# Side-chain edits in a minibinder against Nosema homeobox protein HD-11

The starting design was a 64-residue minibinder that laid its first helix and a three-stranded sheet against the N-terminal helix of its target, homeobox protein HD-11 from Nosema.

Target sequence: MNDIVYEAALGLLKLFYSNNESQTKRNKLQTSVLHSMFDITNYPSSSTQIDLSILLKMQIKSVKIWFQNARQQRRKKMSFKREKETGPYEMVDVPIPLILEKIREINKQQ

Starting binder sequence: SEEEAFERFRRAAYEIIRDVGLPVDLEAYLDREKGEIRVRMRNLSDPSQPPKYLRYRVEKFMAQ

The predicted pose of the binder on its target:
């Protein structure tokens, strides 16, 4: 569970940024972080997706589409089609400190 | 304590700024008389913008 101070600090920075431009070009850092998140969960919660959009400076729709595409590609890669499921999927909250840890790790690899 | 809550907030804010590489100058202090964390944020990428000033009741973070 996120310490509330991280959510407060992130919300403060969101207020600081303009979110009005769609960025269709993703840098390598953004993609690496998103892959790391996908390894943790294929179904990040809405809250986690918002956190990712702010931290990666991406439009929220882009984050959502990225995860949708990643799930589709995983199914094709495994040559095994999952049965179509009806009903709720369990959405996972990823703590902001863990997202920051992955950002730090990827930055060090440069 | 109020100081511990303030330090947790300050650390989290600086970690986000540092790790993401945000162009933000953040100054924060604890106003113990009012029980408030006071924050000044300046956009370093557009110095013509005035700083933003925000206040948080520190007690909001003490229930951790």
């Amino acid at each position: 569970m996120n310490d509330i101070v991280y959510e407060a600090a992130l919300g403060l920075l969101k207020l600081f940024y303009s979110n009005n431009e769609s960025q269709t070009k993703r840098n390598k850092l953004q993609t690496s972080v998103l892959h790391s998140m996908f390894d943790i969960t294929n179904y990040p919660s809405s809250s986690t997706q918002i956190d990712l959009s702010i931290l990666l400076k991406m439009q929220i729709k882009s984050v959502k589409i990225w995860f949708q595409n990643a799930r589709q590609q995983r199914r094709k890669k495994m040559s095994f089609k999952r049965e179509k499921e009806t009903g709720p999927y369990e959405m996972v909250d990823v703590p902001i400190p863990l997202i920051l840890e992955k950002i730090r790790e990827i930055n060090k690899q440069q | 304590s109020e100081e511990e809550a303030f330090e947790r907030f300050r650390r989290a804010a600086y970690e986000i700024i540092r790790d993401v590489g945000l162009p933000v100058d953040l100054e924060a202090y604890l106003d113990r008389e009012k029980g408030e964390i006071r924050v000044r944020m300046r956009n370093l990428s557009d110095p013509s913008q005035p700083p933003k000033y925000l206040r948080y009741r520190v007690e909001k973070f003490m229930a951790q």

On the binder's helix, Phe9 covered target Val5, Ala8 and Ala9, while Ile16 sat among target Ala9, Leu10, Leu13 and Leu100. Salt bridges flanked this patch, from binder Arg8 to target Asp3 and from binder Asp19 to target Arg104. The sheet faced target Leu12, Leu15 and Phe16. All structures here were computed, and every binding effect is a prediction, not a measurement. Each round edited the working design, the best-ranked binder up to that point.

1. Glutamate in place of Phe9 was predicted to be harmful. The ring had covered a small nonpolar patch around target Ala8, and the variant had no reliable pose. A carboxylate there would probably lose its water without finding a partner.

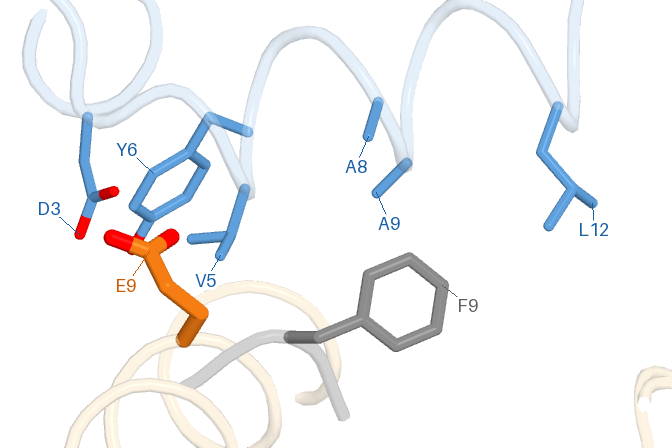
Glutamate in place of Phe9, overlaid on the earlier pose near target Val5, Ala8 and Ala9, with the old side chain gray, the new one orange and target residues blue. These views use one predicted model apiece and draw its polar contacts as dashes; the text goes by what most predictions agree on, which may be fewer bonds.

2. Valine in place of Ala13 left predicted affinity about the same. Alanine had only grazed target Ala9, and valine rested against it. There seemed to be room for a small branched side chain, but the edit was not kept.

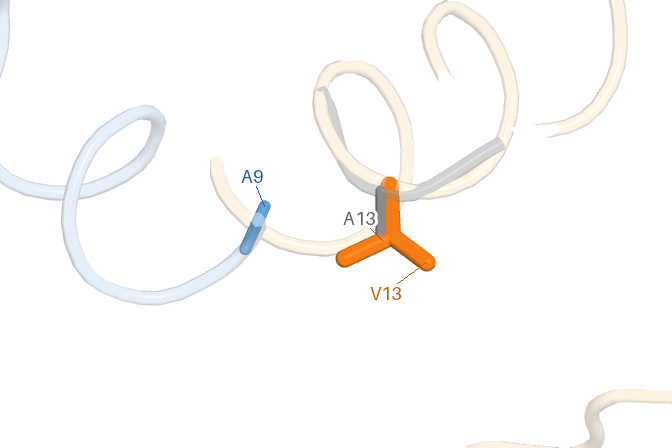
Valine in place of Ala13, beside target Ala9.

3. With tyrosine in place of Ile17, tryptophan in place of Val20 and arginine in place of Leu54, the design ranked lower. It could not be placed with confidence. Ile17 had made no steady contact, Val20 had skimmed target Leu55, Leu100 and Ile103, and Leu54 had lain on target Leu12 and Leu15. The large rings may have crowded the interface, but no edit was isolated.

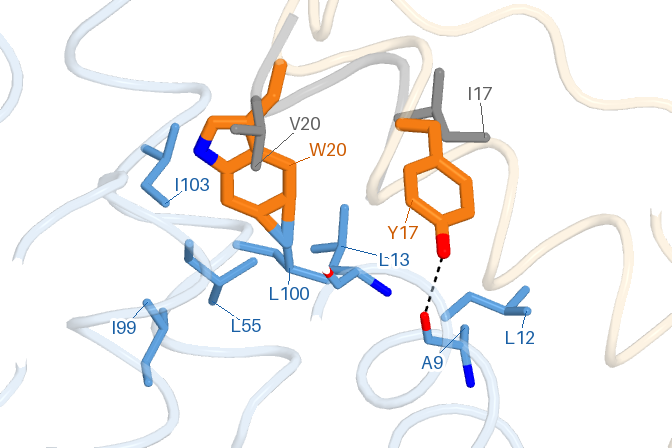
Tryptophan in place of Val20 and tyrosine in place of Ile17, near target Leu13, Leu55, Leu100 and Ile103.

4. Arginine in place of Ala13 and tryptophan in place of Gln64 lowered predicted affinity. Ala13 had faced target Ala9, and Gln64 had touched target Ile4; the new contacts were uncertain. A long, charged side chain may suit the surface around target Ala9 poorly, though the tryptophan could also have been responsible.

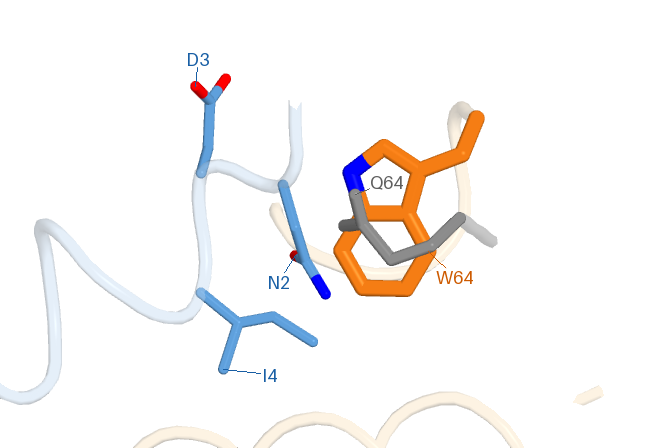
Tryptophan in place of Gln64, near target Asn2, Asp3 and Ile4.

5. Phenylalanine in place of Tyr56 was predicted to be harmless, with no clear gain. Both rings lay against target Leu12, suggesting that the hydroxyl contributed little. The working design kept its tyrosine.

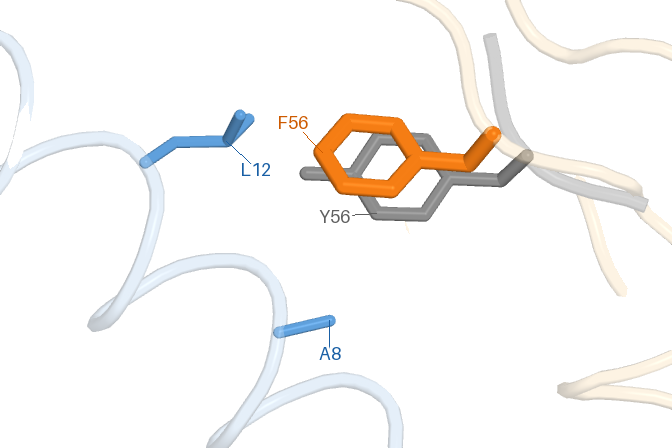
Phenylalanine in place of Tyr56, with target Ala8 and Leu12.

6. Tyrosine in place of Arg8, leucine in place of Ala12 and glutamate in place of Ile16 together ranked lower. No dependable pose emerged. The edits removed the arginine that paired with target Asp3, added bulk against target Val5 and Tyr6, and put a charge where isoleucine had met the target's leucines. Any of these could have been costly.

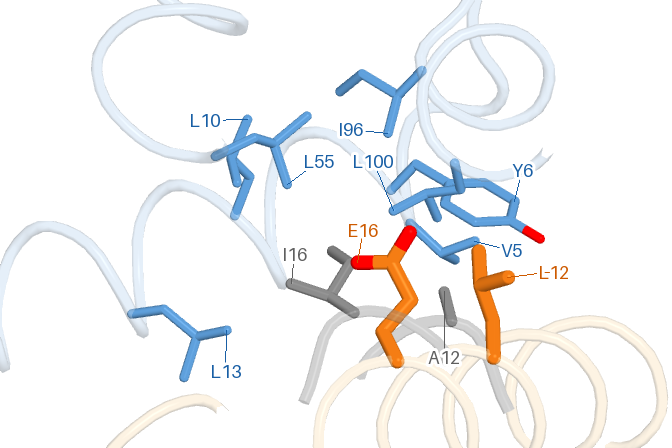
Glutamate in place of Ile16 and leucine in place of Ala12, overlaid on the earlier pose near target Val5, Tyr6, Leu10, Leu13 and Leu100.

7. With glutamine in place of Ala12 and methionine in place of Tyr56, predicted affinity fell. Ala12 had fitted against target Val5 and Tyr6, and Tyr56 against target Leu12. Methionine preserves nonpolar character, so the larger, polar glutamine seemed the likelier cause, but the modelled complex was too uncertain to tell.

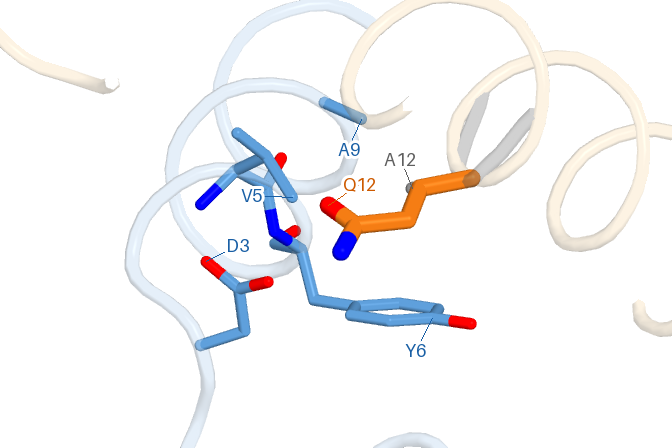
Glutamine in place of Ala12, overlaid on the earlier pose near target Val5 and Tyr6.

8. Lysine in place of Leu26 was predicted to be harmful. The leucine had only brushed target Leu12, yet the variant had no convincing placement. So slight a contact hardly explains this; the charge may have disturbed the binder's own packing. The starting sequence remained the working design.

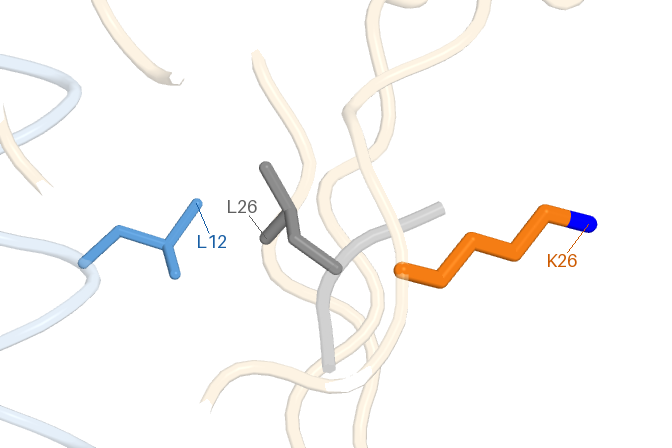
Lysine in place of Leu26, overlaid on the earlier pose beside target Leu12.

9. A variant with aspartate in place of Val20, valine in place of Lys52 and glutamine in place of Phe61 ranked lower. Its pose was unresolved. Val20 had bordered the nonpolar patch at target Leu55, Lys52 had grazed target Leu15, and Phe61 had covered target Val5 and Ala8. Turning polar groups toward two greasy surfaces was a plausible cause.

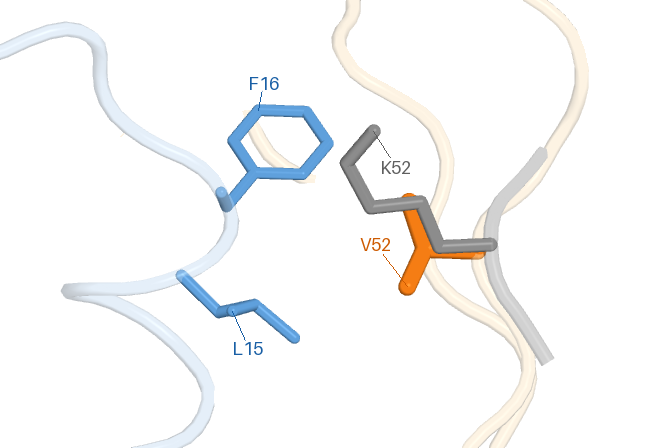
Valine in place of Lys52, overlaid on the earlier pose near target Leu15 and Phe16.

10. With valine in place of Ala13, leucine in place of Val24 and methionine in place of Tyr56, predicted affinity rose, and all three entered the working design. Val13 met target Ala9, Leu24 kept the contact with target Phe16, and Met56 stayed on target Leu12. Binder Lys52 also gained a hydrogen bond to the backbone of target Leu15. Since Val13 alone had been neutral, the gain presumably needed one or both sheet edits, which reshaped nonpolar contacts. Tolerance of Met56 here also pointed toward the glutamine as the trouble in round 7.

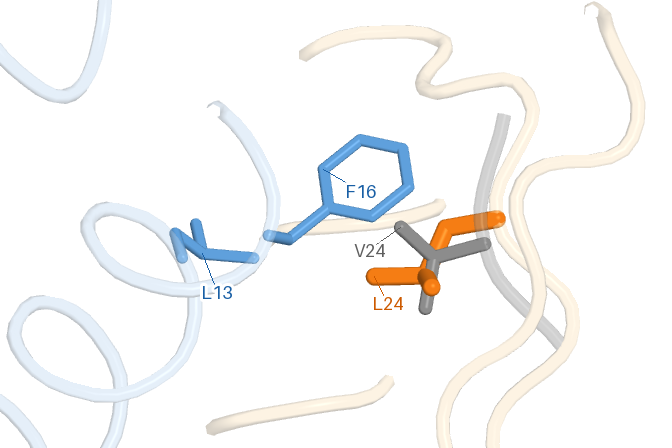
Leucine in place of Val24, with target Leu13 and Phe16.

11. Methionine in place of Phe9, isoleucine in place of Ala12 and tyrosine in place of Lys52 ranked far lower. The variant gave no trustworthy pose. It lacked the ring that had covered target Val5, Ala8 and Leu12, and the lysine that had hydrogen-bonded to target Ser18 and the Leu15 backbone. Once again a larger residue at binder position 12 accompanied a loss, hinting at limited room by target Val5 and Tyr6.

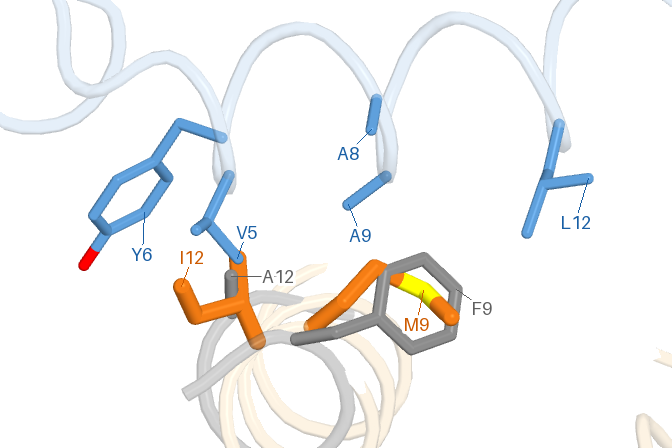
Methionine in place of Phe9 and isoleucine in place of Ala12, near target Val5, Tyr6, Ala8 and Leu12.

12. Alanine in place of Met41 was predicted to be helpful and was kept. Methionine had leaned on target Leu12, whereas alanine met target Phe16. Binder Phe9 exchanged target Val5 for Ala9, Ile17 reached target Leu13, and Val20 settled on target Leu55. Meanwhile binder Asp19 lost a backbone hydrogen bond with target Asn107, and Leu22 left target Leu13. Removing bulk from the middle strand apparently let the binder reseat itself.

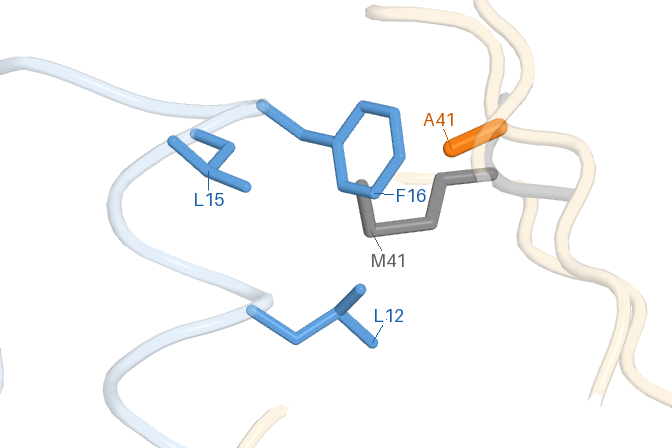
Alanine in place of Met41, with target Leu12, Leu15 and Phe16.

13. Alanine in place of Ile17 ranked about the same and was not adopted. Its contact with target Leu13 dwindled, and binder Phe9 and Val20 lost some packing. However, binder Leu22 picked up target Leu13, Ile16 reached target Tyr6, and Asn43 met target Phe16, which may have compensated.

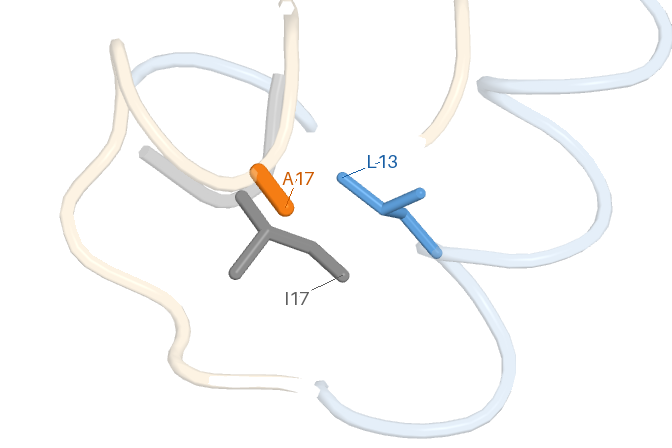
Alanine in place of Ile17, beside target Leu13.

14. With valine in place of Ala28 and lysine in place of Leu54, predicted affinity was far higher, and both were carried forward. Val28 just reached target Leu12, where alanine had made no steady contact. Leu54 had lain on target Leu12 and Leu15, but lysine rested on target Phe16, plausibly using its methylenes while its charge stayed in water. On the helix, Val13 gained target Leu13, and Ile16 gained target Tyr6 and Ala9. Closer seating of the helix may explain the gain, which neither edit can claim alone.

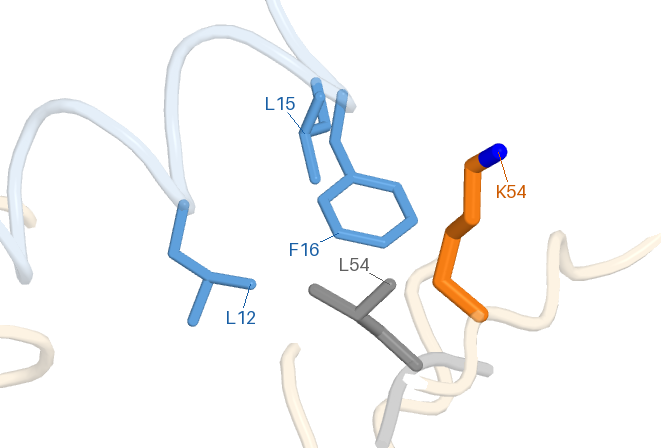
Lysine in place of Leu54, with target Leu12, Leu15 and Phe16.

15. Alanine in place of Val13, valine in place of Ile16 and glutamate in place of Asp19 were together predicted to be very harmful. Val13 had engaged target Ala9, Leu12 and Leu13, a surface that alanine scarcely reached. Val16 held target Leu10 and Leu13 but lost Tyr6, Ala9 and Leu100, and binder Gly21 lost its backbone hydrogen bond to target Lys57. Glu19 kept the salt bridge to target Arg104, so thinner nonpolar packing was the likelier cause.

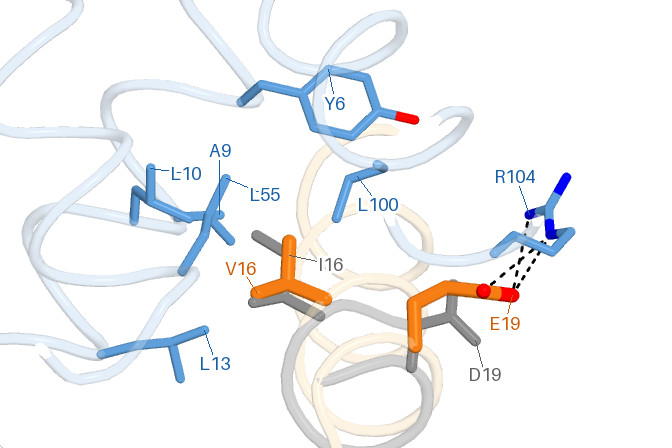
Valine in place of Ile16 and glutamate in place of Asp19, near target Tyr6, Leu10, Leu13, Leu100 and Arg104.

16. With alanine in place of Asp19 and isoleucine in place of Leu24, predicted affinity fell sharply. Alanine could not pair with target Arg104. Isoleucine, branching closer to the backbone, only skimmed target Phe16 and Tyr17, where leucine had sat firmly. Binder Val13 and Ile16 also lost contacts. The missing charge, the altered shape or both could have been responsible.

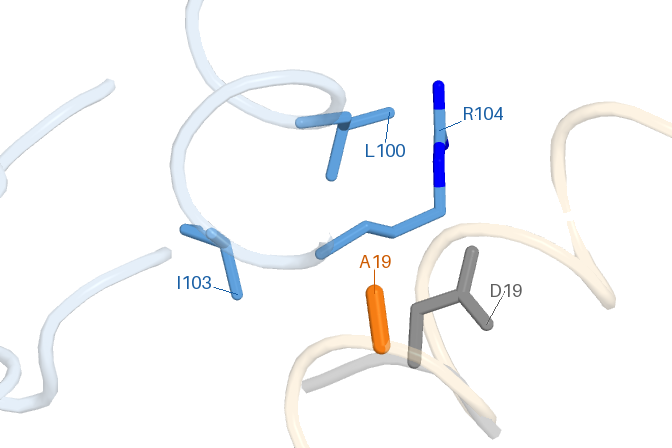
Alanine in place of Asp19, near target Leu100, Ile103 and Arg104.

The best design came from round 14 and ranked far higher than the start, with a confidently predicted interface. Its new residues were Val13, Leu24, Val28, Ala41, Lys54 and Met56.

Final binder sequence: SEEEAFERFRRAVYEIIRDVGLPLDLEVYLDREKGEIRVRARNLSDPSQPPKYKRMRVEKFMAQ

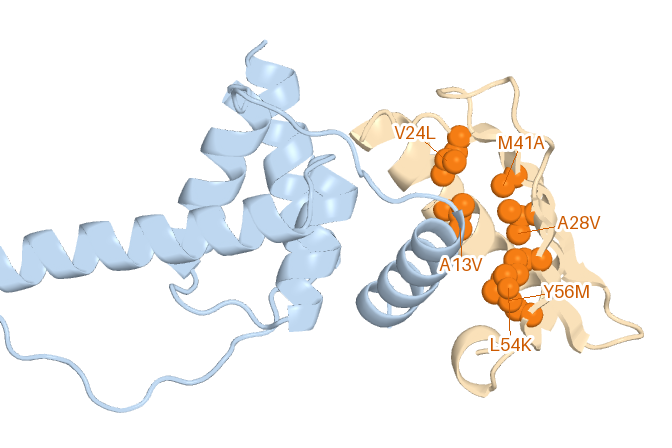
The final complex, with the target pale blue, the binder pale orange and side chains that differ from the start as orange spheres.

Against this target, the predictions favor a closely fitted nonpolar face on the binder's helix: aromatic Phe9 over target Ala8, Ala9 and Leu12, branched Val13 and Ile16 around target Ala9 and Leu13, and Val20 on target Leu55. An acidic residue at binder position 19 pairs with target Arg104. On the sheet, they favor a small residue at position 41, with Leu24 and Lys54 around target Phe16 and a nonpolar side chain at position 56 on target Leu12.

The predictions disfavor glutamate at binder position 9 and lysine at 26. Less certainly, because the edits came in groups, they argue against enlarging binder Ala12, shrinking Val13 or Ile16, putting bulk or charge at position 20, exchanging Leu24 for isoleucine, and removing the acid at 19.